Client: My target is D-lactate dehydratase from leotiomyceta, possibly just one domain: MAPKILFVLTSHNKLGNLDKPTGWYLPELAHPYHVLHSKADITVASPAGGESPLDPASIEASKDDTVSQDFLKNNESVWKTTQKLDSFLGKANDFDAIFYVGGHGPMFDLVDSPTSQQLIKEFWEAGKIVSAVCHAPAVFYDVKLSDGSLLVAGKEVTAFTNEEEEQVGLTKAVPFLPEDALQKASGGKFVKTQPWGEKVVVQGKLITGQNPASATGVGEAIAKALGV

The starting nanobody is: EVQLVESGGGLVQPGGSLTLSCAASGFLVSRVFTAWYRQAPGKKRELVAGIFSTGIRIYADSVKGRFTISRDNAKNSVYLQMNSLRAEDTAVYYCAANIKDESTGTQTDYWGQGTLVTVSS

Predicted starting complex, target first:
């Protein structure tokens, strides 16, 4: 039987209190989907269900990326008809992996979502792959397990770095910086490479990627962990 | 030997346009992340625009809509089109590439010498 993967997208469409749209970042769904869709059954959820907000700036940014453009043209249902995230509580055993798609949107809804935190705990404690890319690994920073410990404690983890956020000029636009939160929560085990370089960290069943260049590699690491 | 050579800087009036060029050798621009950075006097160096091997582009928020990065793989060159220039765009502009050594996995940034852009009446 093909493995089953739950993809999670943000439902948040505004960059903090700025009058700027945001959402999930196009290549960070398109590239993992490209790697995985022929190898696994993919189900897609978002906190609100229905259409998940695509960051419109990422469309323009990706205009010359054929994987992203083909995805946008041919796979609208993946992100326009998402299921409600809370409908998956208690259903981790129906899946083999969970994957959180990046962009700035997750920083405003998913990182503080009790539903998301509970779902991640359920997947982890059921022995499932838990994964994210770019800003999305920040959703792990405060996930507590049944024994009271943090999910990321003592584990190597990566995410969008402080330097990358500073370079795009958005350090003050986010409620906190993923690198700082994960460095603290992991007990000093945040790992990174040079800005915009590919970095994928596999720490048992925890798989994280630093930035858009890491999206394909996260998809490949998930496939490898699933034996496909 | 990795080399990056910038050209096209100069003096331009506010509202004007300028195109910067970066000629690369010792690597293929199509296979790496290449970017323009700038440094104004007394300021930290900051990203202006970057282009990934896939063609995905990123921009600093301050230049979105005014600046465009592009790449010509046949000429092994990267360009920065700067429109609607403002006094705060005055800086030395550097071309940089992030190159991964496949044998060690180490990623290293290489920099050009820079080209000065002055926006002044």
């Amino acid at each position: 039987m093909a493995p089953k993967i739950l993809f999670v997208l943000t439902s948040h469409n505004k960059l903090g209190n700025l009058d700027k749209p945001t959402g999930w970042y196009l290549p960070e769904l398109a590239h993992p989907y490209h790697v995985l869709h022929s190898k696994a059954d993919i189900t897609v959820a978002s906190p609100a269900g229905g259409e998940s907000p695509l960051d419109p700036a990422s469309i323009e940014a990706s205009k010359d990326d054929t994987v992203s453009q083909d995805f946008l043209k041919n796979n609208e249902s993946v992100w326009k008809t998402t299921q409600k995230l809370d409908s998956f509580l208690g259903k981790a055993n129906d899946f083999d992996a969970i994957f959180y798609v990046g962009g700035h949107g997750p920083m405003f809804d998913l990182v503080d979502s009790p539903t998301s935190q509970q779902l991640i705990k359920e997947f982890w404690e059921a022995g499932k792959i838990v994964s994210a890319v770019c800003h999305a690994p920040a959703v792990f920073y405060d996930v507590k397990l049944s024994d009271g410990s943090l999910l990321v404690a003592g584990k190597e983890v990566t995410a969008f770095t402080n330097e990358e956020e500073e370079q795009v000029g958005l350090t003050k636009a986010v409620p906190f910086l993923p690198e700082d939160a994960l460095q603290k929560a992991s007990g000093g085990k945040f790992v990174k490479t040079q800005p915009w370089g590919e970095k994928v960290v596999v720490q048992g069943k925890l798989i994280t990627g630093q930035n858009p260049a890491s999206a394909t590699g996260v998809g490949e690491a998930i496939a490898k962990a699933l034996g496909v | 030997e990795v080399q990056l050579v910038e050209s096209g800087g100069g003096l331009v009036q506010p509202g004007g346009s300028l195109t910067l060029s970066c000629a690369a050798s010792g690597f293929l621009v199509s296979r790496v992340f290449t970017a323009w950075y700038r440094q104004a006097p007394g300021k930290k160096r900051e990203l202006v625009a970057g282009i990934f091997s896939t063609g995905i582009r990123i921009y600093a928020d301050s230049v979105k809509g005014r600046f465009t990065i592009s790449r010509d793989n046949a000429k092994n060159s990267v360009y920065l089109q700067m429109n609607s220039l403002r006094a705060e765009d005055t800086a030395v502009y550097y071309c940089a590439a992030n190159i991964k050594d496949e044998s060690t996995g180490t990623q290293t940034d290489y920099w050009g010498q820079g080209t000065l852009v002055t926006v002044s009446s």

What does the site look like?

Consultant: Numbering each chain sequentially, the site centres on target Trp196, a loop residue surrounded by binder Phe33, Phe52 and Ile58. Binder Gln107, in CDR3, hydrogen-bonds to the same loop. CDR2 also reaches target Pro27, Ala61, Asp64 and Asp65, while the framework meets target Lys20, Gln167 and Val168. All the structures and binding outcomes here are predictions, with no affinity measurements behind them.

Client: With the start as our reference, what does Phe33Val do?

Consultant: It ranks worse. This CDR1 position still touches target Trp196, but valine probably covers the indole less fully than an aromatic ring. Despite some new packing elsewhere, binder Tyr37 and Asp61 lose their hydrogen bonds to target Gln167 and Val168. Phe33 stays.

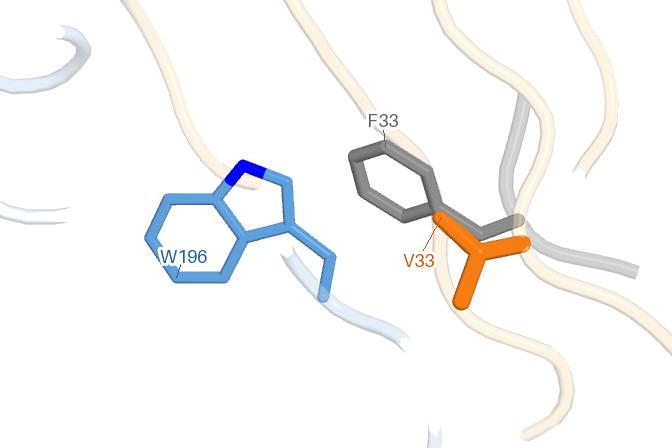
Phe33Val beside target Trp196, with the old side chain gray, the new one orange and the target blue. In every panel, a dashed line is a polar contact in that particular model; a bond that most other predictions lack is treated as absent in the text.

Client: What about Phe52Arg, in CDR2?

Consultant: That is predicted to bind far worse. The phenylalanine lies against target Trp196 and Ala213, whereas the arginine variant cannot be placed reliably on the target. A charged group is probably a poor match for this nonpolar patch, and the reference keeps Phe52.

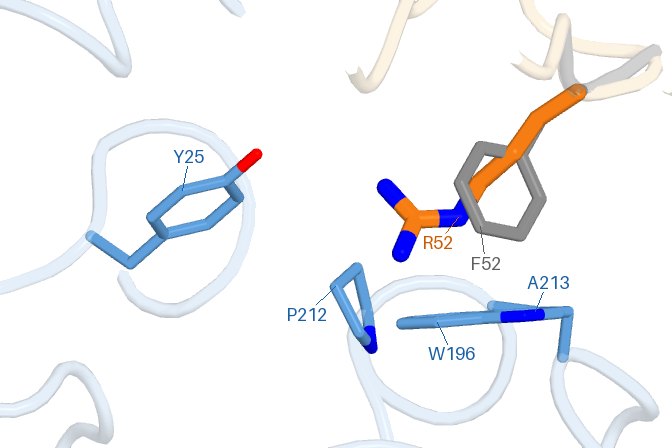
Phe52Arg laid onto the earlier design's pose, with target Tyr25, Trp196, Pro212 and Ala213.

Client: How does Asn98Tyr fare?

Consultant: It ranks about the same and is not kept. In CDR3, the asparagine only grazes target Gln194, Pro195 and Gly197, and tyrosine likewise skims Pro195 and Trp196. The extra bulk seems to find no snug fit.

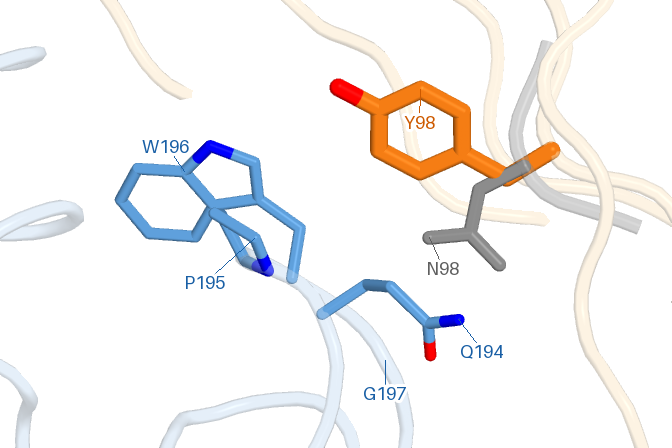
Asn98Tyr with target Gln194, Pro195, Trp196 and Gly197.

Client: And Gln107Asn, further along CDR3?

Consultant: Predicted binding is essentially unchanged, so Gln107 stays. The shorter amide keeps the hydrogen bond to target Thr193. It gives up contact with Gly197 and a hydrogen bond to the Glu198 backbone, but rests against Gln194, which may compensate.

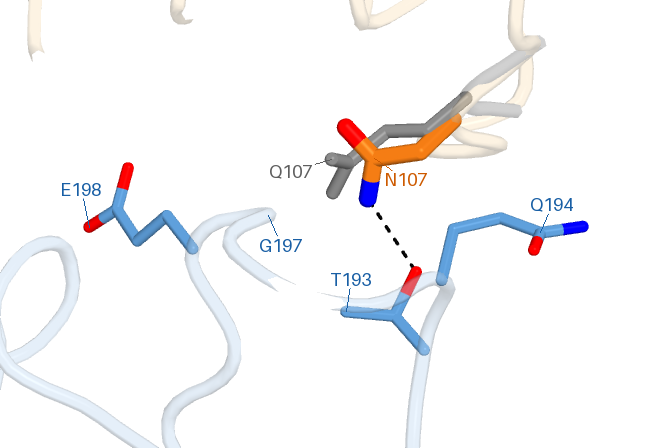
Gln107Asn with target Thr193, Gln194, Gly197 and Glu198.

Client: What happens with Ile56Val?

Consultant: It ranks better and becomes the reference. In CDR2, isoleucine contacts target Pro27 and Asp65; valine keeps those and adds Ala61 and Ser62. Elsewhere, binder Phe52 gains target Pro212 and binder Asp109 gains target Gln194, though the backbone hydrogen bond from binder Asp61 to target Val168 goes. Being a carbon shorter, valine may let the loop settle closer.

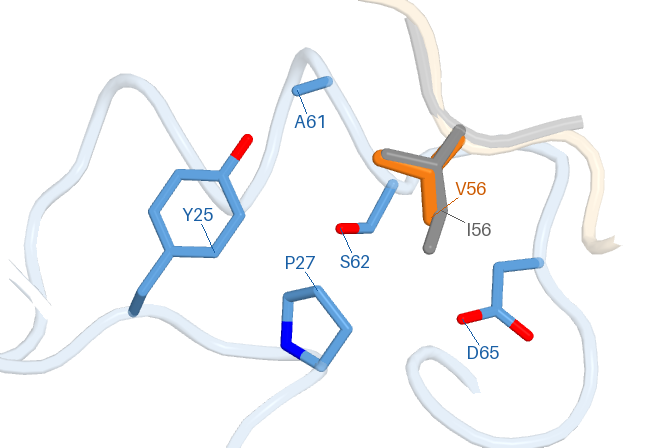
Ile56Val with target Tyr25, Pro27, Ala61, Ser62 and Asp65.

Client: On that reference, what does Thr108Gln give?

Consultant: Much the same ranking, and it is left behind. This CDR3 threonine brushes target Gln194, while glutamine makes no lasting contact. Binder Asp61 regains its backbone hydrogen bond, but binder Gln107 loses its bond to target Glu198, and binder Asp109 comes off target Gln194. Those shifts may offset one another.

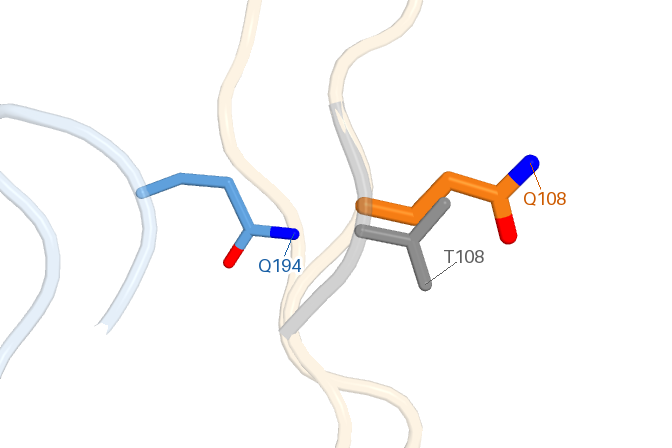
Thr108Gln near target Gln194.

Client: How about Asn98Leu?

Consultant: This change is predicted to bind far better, and it joins Val56 in the reference. Where asparagine only skirts the target loop, leucine sits against its Gln194. Binder Asp61 also recovers its bond to target Val168, while binder Asp109 loses its packing on Gln194. Leucine may fill the space without the cost of stripping water from an amide. Since tyrosine makes no difference on the starting design, shape probably matters as well as hydrophobicity, though the contacts hardly explain so large a gain.

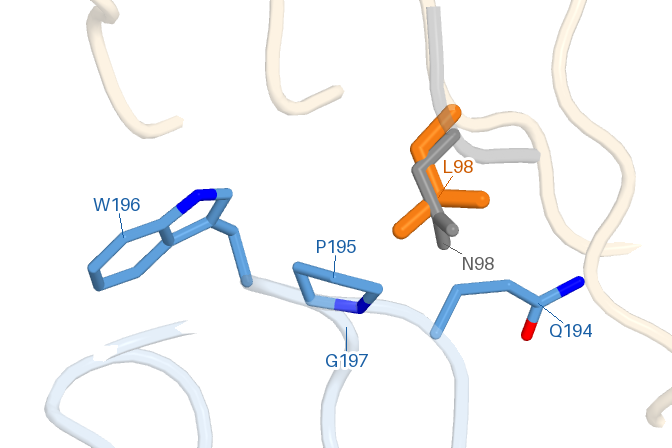
Asn98Leu with target Gln194, Pro195, Trp196 and Gly197.

Client: What comes of Asp109Tyr, also in CDR3?

Consultant: It ranks better and is carried forward. Aspartate has only glancing contact with target Gln194. Tyrosine lies against that residue and hydrogen-bonds to the backbone of target Pro195, although binder Gln107 loses a backbone hydrogen bond to Gln194. A ring with a polar tip seems to suit this loop, offering both a broad surface and a bonding partner.

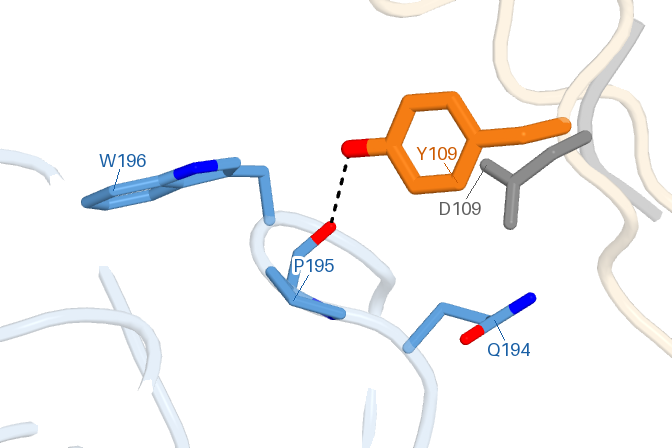
Asp109Tyr with target Gln194, Pro195 and Trp196.

Client: Back in CDR2, how does the Ile58Thr round go?

Consultant: It ranks level with the reference, which keeps Ile58. Isoleucine leans on target Trp196, while the smaller, more polar threonine scarcely reaches it or target Val168. That particular contact with the tryptophan appears dispensable.

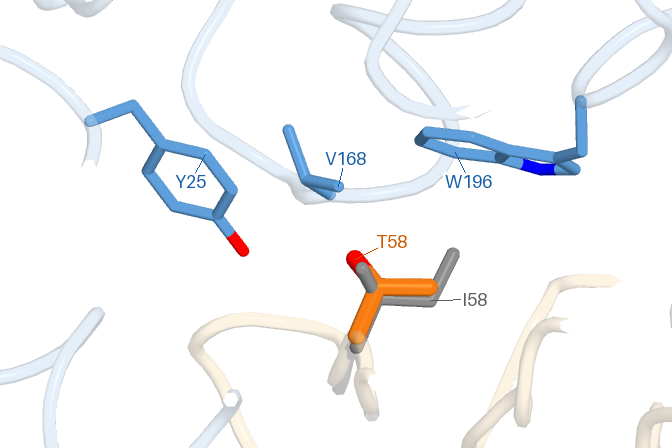
Ile58Thr with target Tyr25, Val168 and Trp196.

Client: And Arg31Lys, in CDR1?

Consultant: The ranking hardly moves, so Arg31 remains. Neither side chain holds a contact with the target, and the positive charge is preserved.

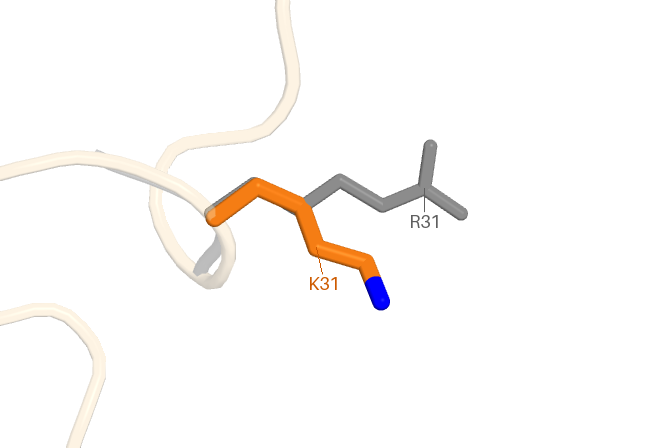
Arg31Lys, with no target residue close enough to be drawn.

Client: What does Thr106Ile do?

Consultant: It is predicted to bind about as well, and is not adopted. This CDR3 position has no stable target contact with either residue, so the added hydrophobic surface apparently has nothing to cover.

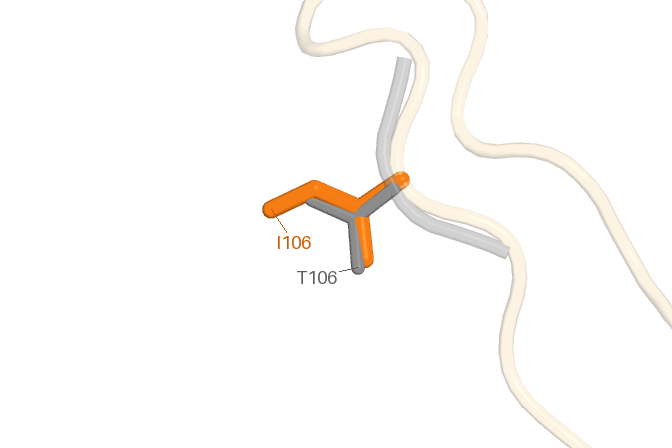
Thr106Ile, with no target residue near enough to show.

Client: What about Phe52Asp?

Consultant: It ranks far worse, and Phe52 is retained. The ring contacts target Trp196, Pro212 and Ala213, while aspartate holds on to none of them. With arginine also faring badly, the likely lesson is that this patch favors a nonpolar ring over a charge of either sign.

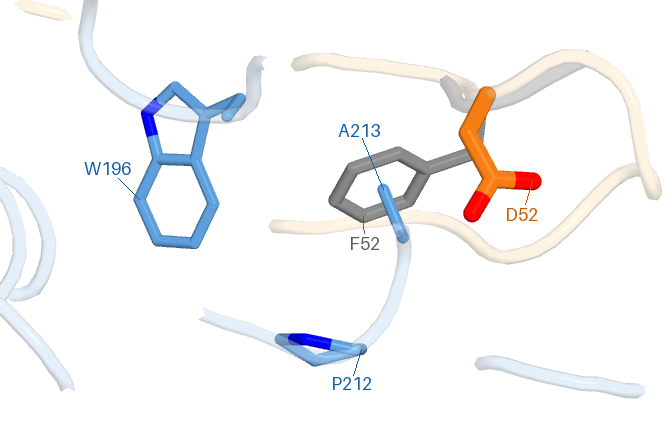
Phe52Asp with target Trp196, Pro212 and Ala213.

Client: Arg57Asp reverses a charge in CDR2. What is the result?

Consultant: No real difference in rank, so Arg57 stays. Arginine forms a salt bridge with target Asp64, and aspartate forms one with neighbouring Lys63 instead. The backbone hydrogen bond to target Ala61 survives, and binder Asp57 and Val56 both gain packing against that alanine. The target offers a partner for either charge, which probably explains the tolerance.

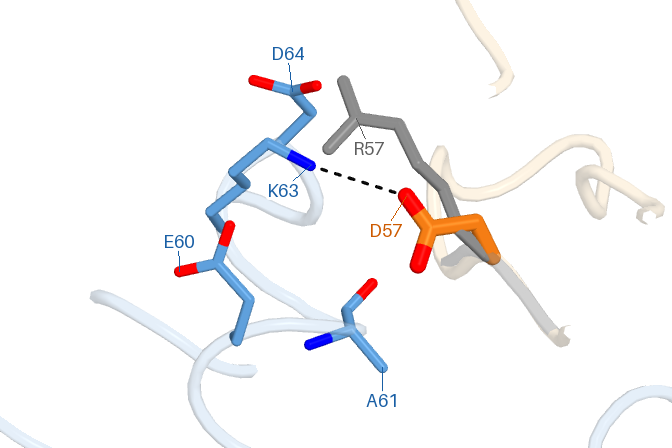
Arg57Asp with target Glu60, Ala61, Lys63 and Asp64.

Client: What if Val56Ile restores the starting residue?

Consultant: It ranks about the same, and the reference keeps valine. Both residues now touch target Pro27, Ser62 and Asp65. Valine's earlier advantage does not show with binder Leu98 and Tyr109 present, so it may depend on the rest of the interface.

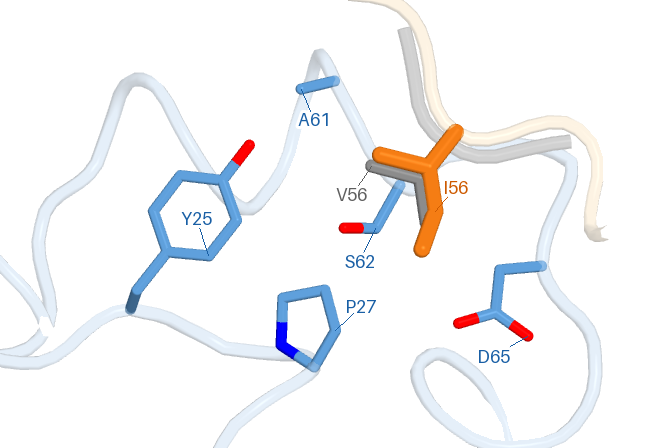
Val56Ile with target Tyr25, Pro27, Ala61, Ser62 and Asp65.

Client: And Tyr59Trp?

Consultant: Predicted binding is similar, and the change is not taken up. This CDR2 tyrosine lightly brushes target Val168, whereas tryptophan rests on target Ala61. Meanwhile binder Leu47 loses contact with target Trp196, so gain and loss may cancel.

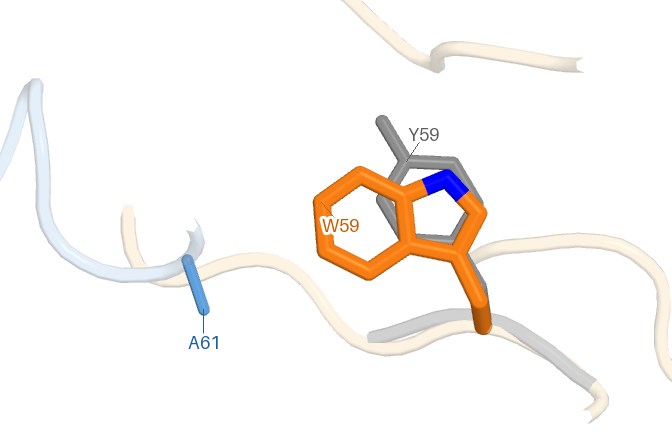
Tyr59Trp beside target Ala61.

Client: Which design ranks best overall?

Consultant: Ile56Val/Asn98Leu/Asp109Tyr, which ranks far better than the start and has a confidently predicted interface. Its sequence is: EVQLVESGGGLVQPGGSLTLSCAASGFLVSRVFTAWYRQAPGKKRELVAGIFSTGVRIYADSVKGRFTISRDNAKNSVYLQMNSLRAEDTAVYYCAALIKDESTGTQTYYWGQGTLVTVSS

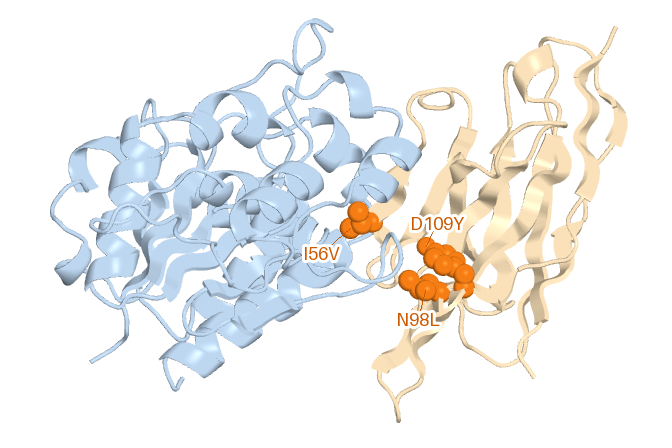
The whole final complex, with the target pale blue, the binder pale orange and the side chains that differ from the start as orange spheres.

Client: So what does this target want from a binder?

Consultant: The predictions favor aromatic cover for target Trp196, from binder Phe52 and Phe33. Along the same target loop, at Gln194 and Pro195, they favor an aliphatic leucine at binder position 98 and a tyrosine at 109 that can both pack and hydrogen-bond. Binder position 56 suits a branched nonpolar residue, with valine ranking at least as well as isoleucine.

The best design also keeps its framework contacts: binder Tyr37 and Leu47 on target Gln167, and binder Asp61 on target Lys20 and Val168. No round changes those positions, so their importance is untested.

The changes to avoid are a charge at binder position 52 and shrinking Phe33 to valine. The substitutions at binder positions 31, 57, 58, 59, 106, 107 and 108 leave predicted binding about where it is, suggesting room for variation there, including either charge at 57.